User: The target is a protein adenylyltransferase: MKTLSEIHSILSTYKEELRKRYKVKDIGIFGSYVRGEEEEKSDLDILVDFEKDAEIGLLEFVNMENYLSDLLGIKVDLVEKPVLKPRIGRNILKEVIYL
The starting binder is a nanobody: QVQLQESGGGLVQPGGSLRLSCSASGSIYFIPYMGWYRQALGKQRELVANIASYGYARYIDSVKGRFTISRDNAKNMVYLQMNSLKPEDTAVYFCNAKVLLEGRGPSLYDYWGQGTQVTVSS

Here is the predicted structure of the unmutated complex.
Amino acid sequence: MKTLSEIHSILSTYKEELRKRYKVKDIGIFGSYVRGEEEEKSDLDILVDFEKDAEIGLLEFVNMENYLSDLLGIKVDLVEKPVLKPRIGRNILKEVIYL
Amino acid sequence: QVQLQESGGGLVQPGGSLRLSCSASGSIYFIPYMGWYRQALGKQRELVANIASYGYARYIDSVKGRFTISRDNAKNMVYLQMNSLKPEDTAVYFCNAKVLLEGRGPSLYDYWGQGTQVTVSS
Repeated sequence: MKTLSEIHSILSTYKEELRKRYKVKDIGIFGSYVRGEEEEKSDLDILVDFEKDAEIGLLEFVNMENYLSDLLGIKVDLVEKPVLKPRIGRNILKEVIYL
Repeated sequence: QVQLQESGGGLVQPGGSLRLSCSASGSIYFIPYMGWYRQALGKQRELVANIASYGYARYIDSVKGRFTISRDNAKNMVYLQMNSLKPEDTAVYFCNAKVLLEGRGPSLYDYWGQGTQVTVSS
């Protein structure tokens, strides 16, 4: 099972490819891995914000989620930043670790 | 702690229409995404449509213009209006939700319905 530090390192290494391939502006980790509550079957929660003019279709979104899952060897749950309203997203934004 | 219940499946002729419904109940704080997947006999489950909490909908290319996903956030309901149905749309359709649970630190959990059969045959 990969640690938060290993996950961070791998994602940081691939940040430029994510920008080029998927138009990712910002990417961060939240959830159980950040809080040290992860178990062997825990999903990795990733917060993503796409470039302003990006038009990410359903297939591209799923492909990115699967790509990250394969890269990390952990099931990734991908969430776009605009989905989070200020009040609802406050706890996520407090704990998120950006790359 | 969250249950999803689908309804609205059935048998229709090609060109027909069906509307699927799904309700989510339980210890729900927020649902970022609701969606519909389908699984044809002998094939893997595939994502058909997804809708974000603020109403942004995405579709696979094969259903664009024929299917419309919508949601009612106050009732935690998601709907799939399926028009111009084709035999290749035959599958079990599953409701999915990515959920933030009440009383927990922020983490996403996937929940699934039991599925509803859609059959399109001449």
How does it sit?

Advisor: Numbered sequentially rather than by an antibody scheme, the binder's CDR1 covers target V79, V83 and I88. CDR2 spans target L58, E80 and V83, while CDR3 reaches target R35, I92 and the acidic D45, E65 and D77. All structures and binding changes here are computed, not measured. Each trial mutates the best binder so far, called the reference.

User: Binder F30 touches target V83 and I88, Y33 hydrogen-bonds to target E80, and K98 pairs with target E65 and D77. What happens to binding with F30Y+Y33R+K98D?

Advisor: Predicted binding deteriorates sharply, and no reliable pose emerges. D98 would face acids that lysine complemented, a plausible cause, though these mutations cannot be separated.

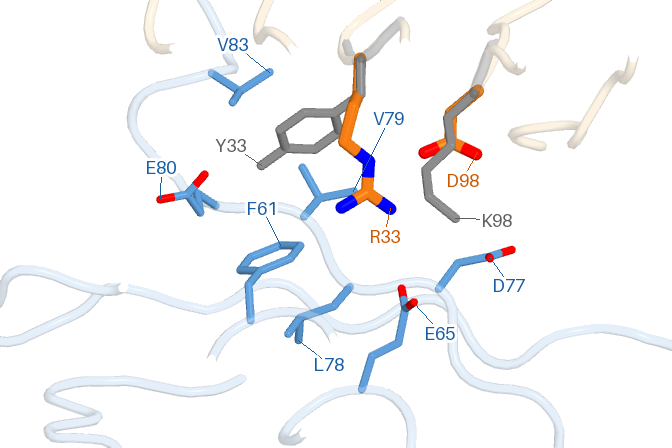
Y33R and K98D overlaid on the reference pose near target E65, D77 and E80, with old side chains gray, new ones orange and target residues blue. Dashes in these pictures mark polar contacts in a single prediction; the discussion ignores those that don't recur across predictions.

User: Binder S107 hydrogen-bonds to target R35 and the S32 backbone. Which way does affinity move with S107G?

Advisor: It is predicted to stay put. Glycine only grazes this pocket, so serine's hydrogen bonds seem dispensable.

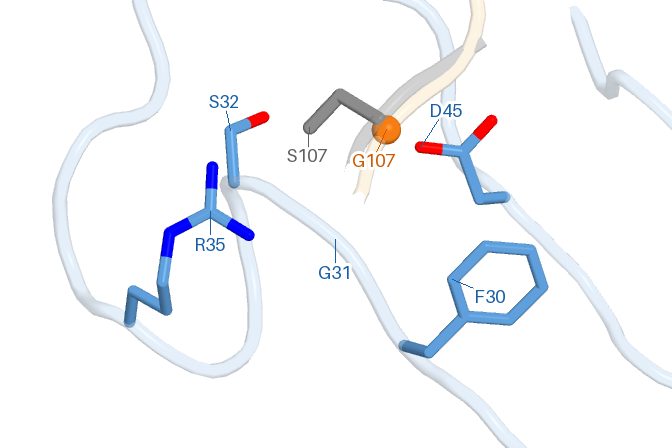
S107G beside target S32, R35 and D45.

User: Does F30L+Y54W+P106D help or spoil binding? Binder F30 and Y54 share target V83, and P106 rests on target N91, I92 and E95.

Advisor: It tends to spoil predicted binding, leaving the pose uncertain. One possible reason is that D106 puts a negative charge near target E95 and frees a backbone that proline constrained.

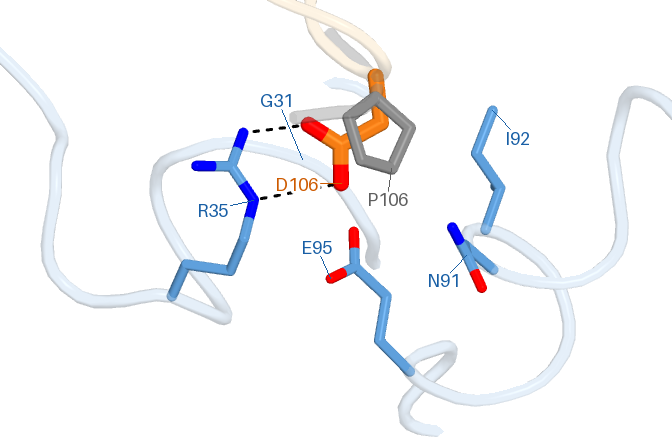
P106D near target R35, I92 and E95.

User: Binder Y59 skims target L58, and G105 skims target R35. What happens with Y59H+G105A?

Advisor: Predicted binding stays level. A105 settles against target R35, but binder P106 loses some packing and L108 its backbone bond to target D45, perhaps cancelling any gain.

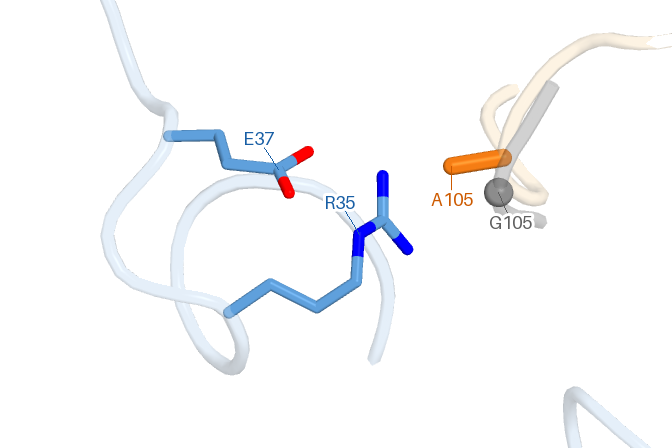
G105A near target R35 and E37.

User: Binder Y29 lies against target I88. Where does affinity go with Y29L?

Advisor: Nowhere much, by prediction. Leucine still covers target I88, suggesting that this contact needs no aromatic ring.

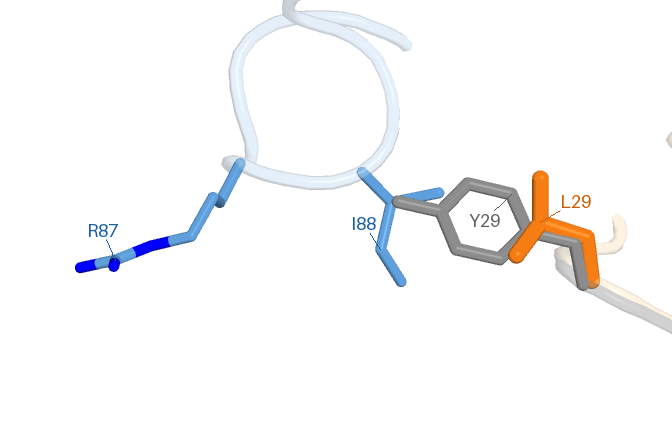
Y29L beside target R87 and I88.

User: Binder N50 touches target L58, S107 bonds to target R35, and L108 nestles against target F30, D77 and V79. Is N50S+S107K+L108H helpful or harmful?

Advisor: It is predicted to be very harmful, with no dependable pose. Lysine may crowd and repel target R35, and histidine may suit leucine's partly hydrophobic site poorly.

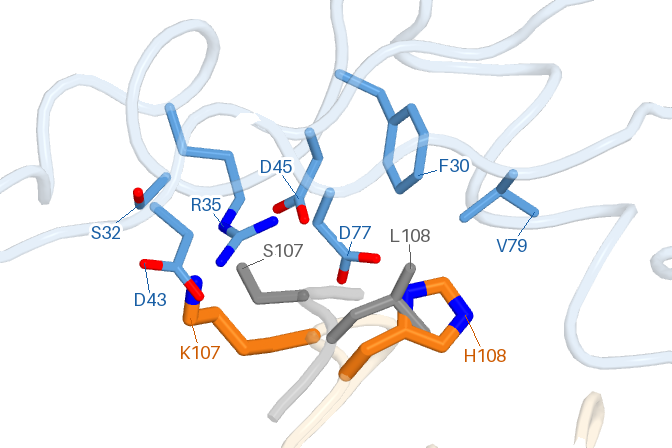
L108H and S107K among target F30, R35, D45 and V79.

User: What about Y33R+S107N+D110S? Binder Y33 bonds to target E80, S107 to target R35, and D110 pairs with target K75.

Advisor: Binding probably deteriorates greatly, and the model cannot place the binder with confidence. Arginine could in principle pair with target E80, but may replace tyrosine's packing on target V79 and V83 badly. The other mutations could also contribute.

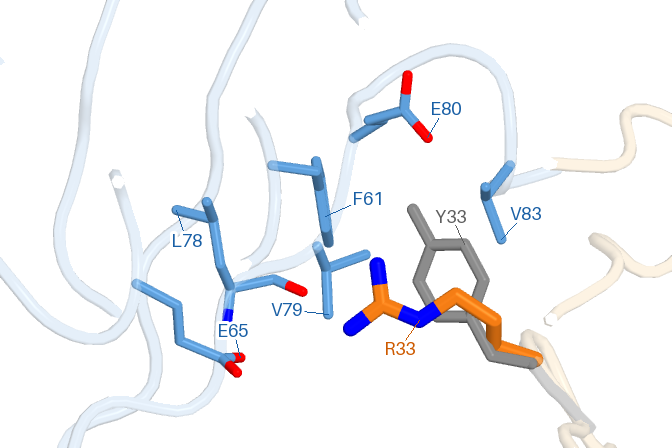
Y33R overlaid on the reference pose near target V79, E80 and V83.

User: Binder Y33 bonds to target E80, and P106 leans on target I92 and E95. Which direction does Y33F+P106D take affinity?

Advisor: Steeply downward in the prediction, without a settled pose. Phenylalanine lacks the hydroxyl that bonds to target E80, and aspartate again approaches target E95. Either could be responsible.

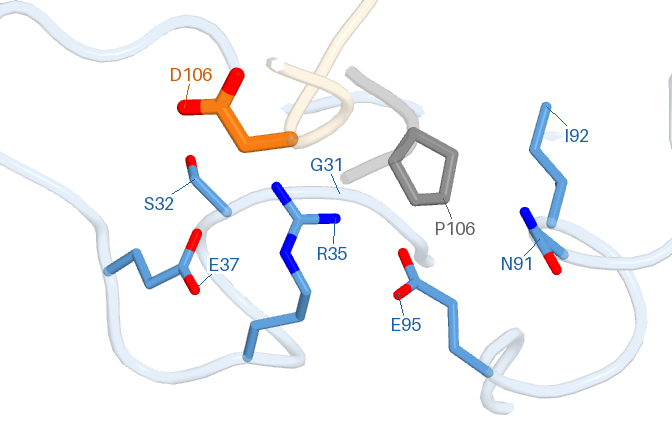
P106D overlaid on the reference pose near target R35, I92 and E95.

User: Binder F30, Y33 and Y54 surround target V83. Does F30L+Y33F+Y54F improve or spoil binding?

Advisor: Modelled binding is badly spoiled, with no trustworthy pose. Since all these replacements remain hydrophobic, the lost hydroxyl at binder position 33 is a suspect, though not an isolated one.

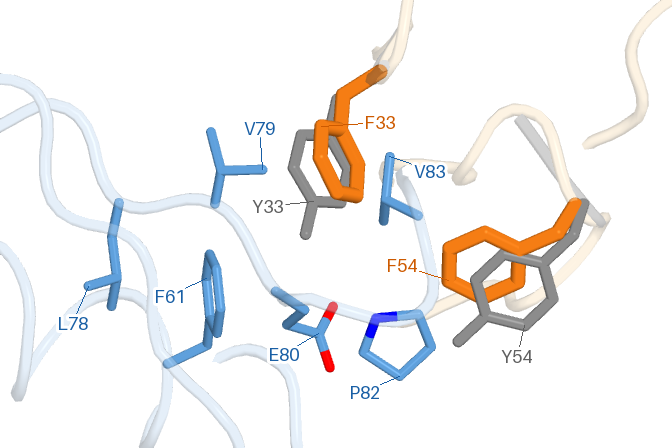
Y33F and Y54F overlaid on the reference pose near target E80, P82 and V83.

User: Binder Y29 contacts target I88, while A52 hardly reaches target V83. What happens with Y29W+A52T?

Advisor: Predicted binding improves, and this becomes the reference. W29 covers target N91 as well as I88, T52 meets target V83, and binder F30 gains target L84 and K85. The larger side chains probably fill spare room, outweighing losses such as binder R58's bond to the target I56 backbone. Their separate shares are unknown.

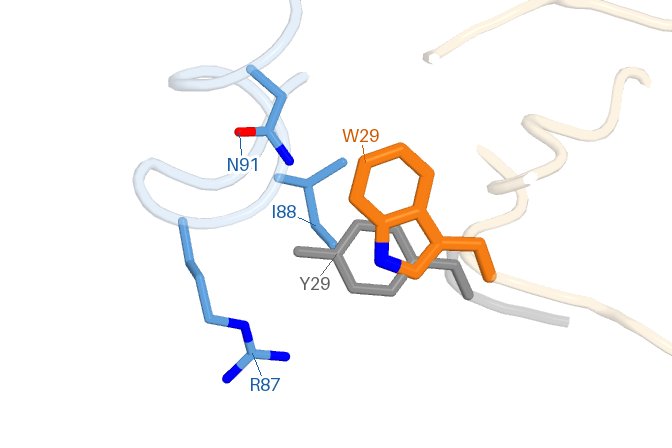
Y29W beside target I88 and N91.

User: Binder S107 still bonds to target R35. Which way does affinity move with S107W?

Advisor: Far downward, the model predicts, and the pose becomes unreliable. Because glycine is tolerated here, the likely problem is tryptophan's bulk rather than the missing hydrogen bond.

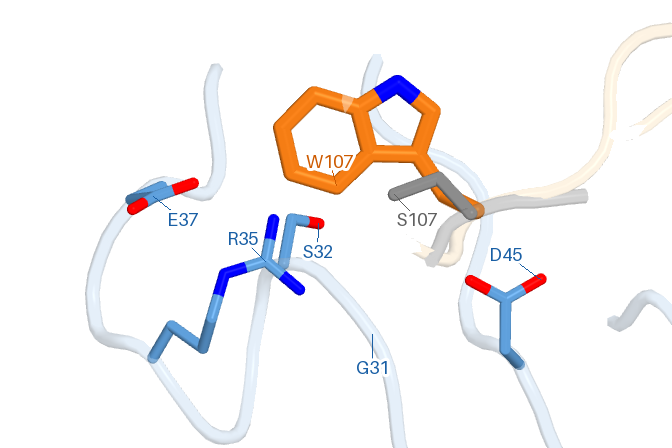
S107W near target G31, S32, R35 and D45.

User: Binder Y59 only brushes target L58. Does Y59F help or hurt?

Advisor: Neither, by prediction. Phenylalanine makes the same glancing contact, as histidine does, so this position seems peripheral.

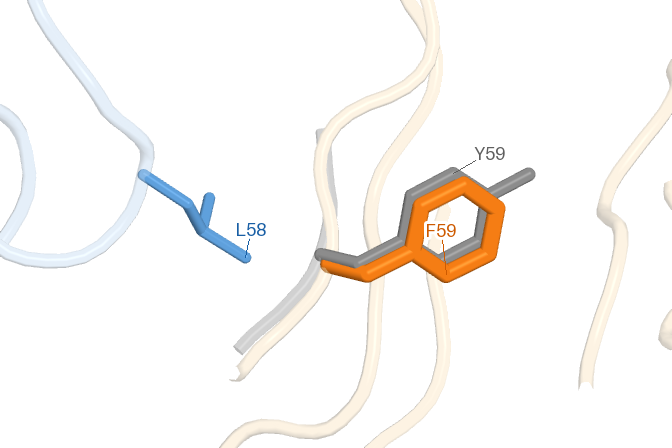
Y59F beside target L58.

User: Binder Y33 now touches target F61 besides V79, E80 and V83. Y54 touches target V83, and V99 has no lasting contact. What happens with Y33I+Y54N+V99I?

Advisor: Predicted binding falls sharply, with no convincing pose. Isoleucine at binder position 33 offers neither tyrosine's reach nor its hydroxyl, which may explain the loss, although the other mutations cloud this.

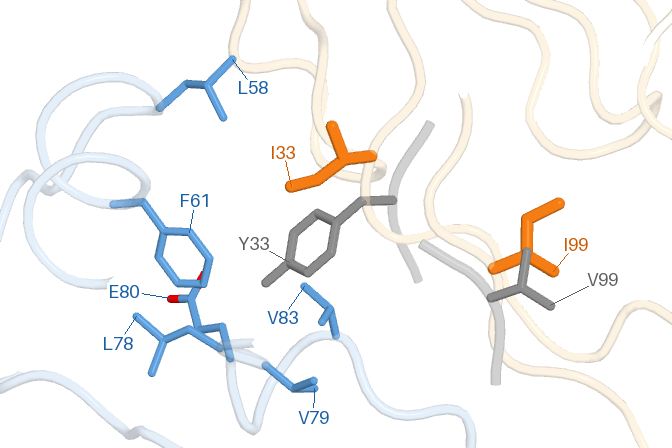
Y33I and V99I near target F61, V79, E80 and V83.

User: Binder S53 hydrogen-bonds to the target V83 backbone. Where does S53F move affinity?

Advisor: Upward in the prediction, so S53F joins the reference. The ring lies against target K85, probably along the hydrocarbon part of that lysine. This packing appears to be worth more than serine's hydrogen bond.

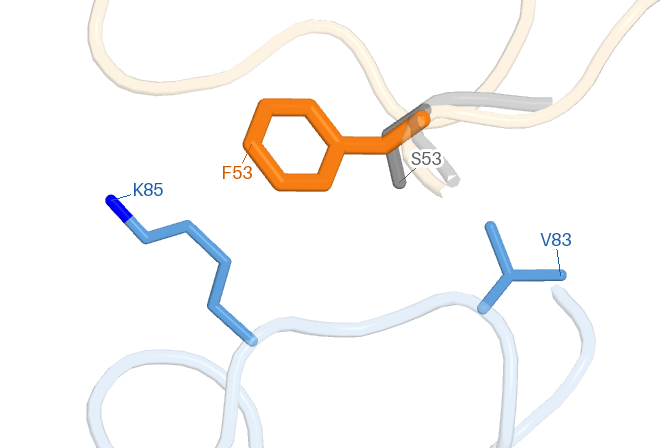
S53F beside target V83 and K85.

User: Binder W29 covers target I88 and N91, T52 target V83, and F53 target K85. Does W29S+T52A+F53S improve or spoil binding?

Advisor: It spoils predicted binding severely. S29 has no stable contact and A52 scarcely reaches target V83, while S53 regains its backbone bond. Restored hydrogen bonding apparently cannot replace so much packing.

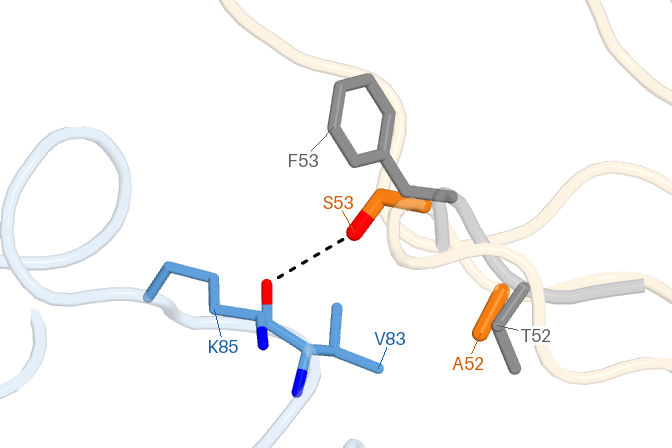
F53S and T52A beside target V83 and K85.

User: What happens with just Y33I+Y54N, where binder Y33 bonds to target E80 and both tyrosines touch target V83?

Advisor: Predicted binding again deteriorates greatly, and the pose is unresolved. The loss therefore does not require V99I, but either tyrosine could still be the important one.

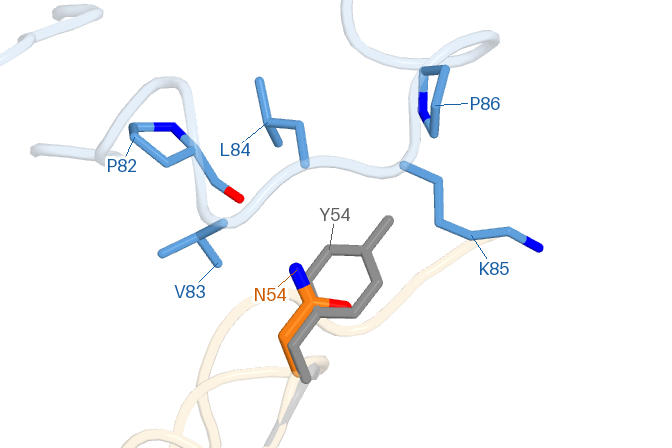
Y54N overlaid on the reference pose near target P82, V83 and K85.

User: Binder F30 lies on target L84, K85 and I88, and Y54 on target V83. Binder D110 pairs with target K75 but sits near target D77. Which way does F30M+Y54N+D110N move affinity?

Advisor: Upward, as modelled, making this the reference. M30 keeps phenylalanine's partners, N54 just grazes target P82, and N110 hydrogen-bonds to target D77. Binder L100 gains target I92, while K98 loses its salt bridge to target D77. Relief of repulsion between acids may help, but no mutation can be credited alone. Y54N being tolerated here points to Y33I as the likelier cause of the earlier losses.

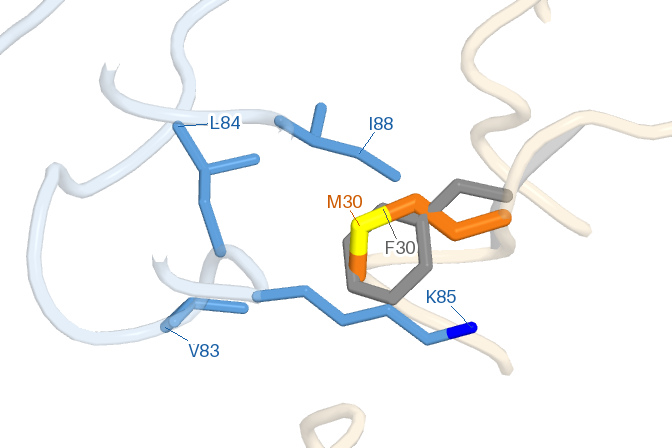
F30M beside target L84, K85 and I88.

User: Binder F53 rests on target K85, R104 skirts target R35 and E37, and G105 skims target R35. Is F53L+R104E+G105L helpful or harmful?

Advisor: Strongly harmful, by prediction. L53 still touches target K85 and L105 meets target R35, but E104 makes no lasting contact. Binder W29, L100 and P106 lose packing on target N91, I92 and E95 respectively. Leucine's bulk may shift CDR3, or E104 may repel target E37; the contacts do not settle it.

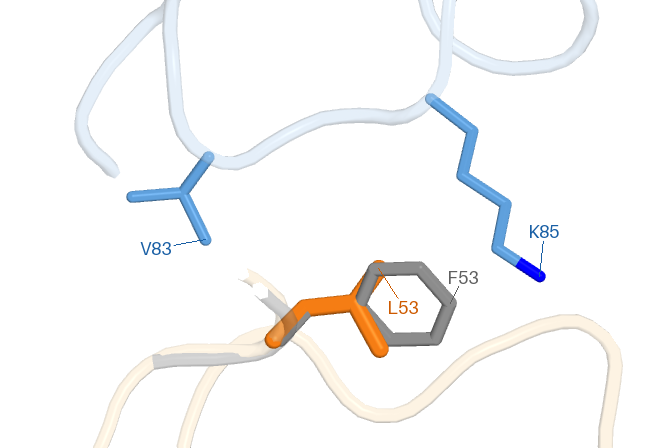
F53L beside target V83 and K85.

User: Which design is best overall?

Advisor: The one carrying Y29W+F30M+A52T+S53F+Y54N+D110N, which has a confidently modelled interface and is predicted to bind far better than the start.
Its sequence is: QVQLQESGGGLVQPGGSLRLSCSASGSIWMIPYMGWYRQALGKQRELVANITFNGYARYIDSVKGRFTISRDNAKNMVYLQMNSLKPEDTAVYFCNAKVLLEGRGPSLYNYWGQGTQVTVSS

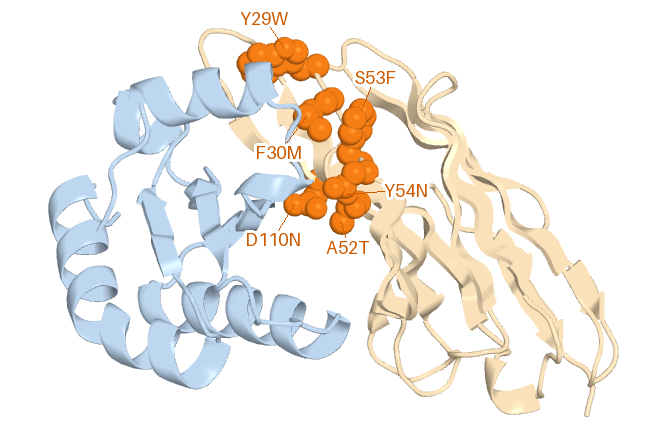
The final complex, with the target pale blue, the binder pale orange and side chains changed from the start as orange spheres.

User: What does this target want from a binder?

Advisor: The predictions favor broad packing over the target's stretch from V83 to N91: tryptophan at binder position 29, methionine at 30, threonine at 52 and phenylalanine at 53. Only the last is supported by a single mutation.

They also favor keeping binder Y33, whose ring covers target F61, V79 and V83 while its hydroxyl bonds to target E80. Every variant replacing it fares much worse, although each carries other mutations too. Binder R58 pairs with target E80 as well, but is never varied.

In CDR3, the favored arrangement has binder K98 facing target E65, a neutral N110 beside target D77, P106 on target I92, and L108 against target F30 and V79. Binder position 107 should stay small, whereas 59 is forgiving and 54 need not be aromatic.

The predictions argue against bulk at binder position 107 and against shrinking 29, 52 and 53 together. More tentatively, they discourage acids at binder positions 98 and 106, where the target already presents negative charge.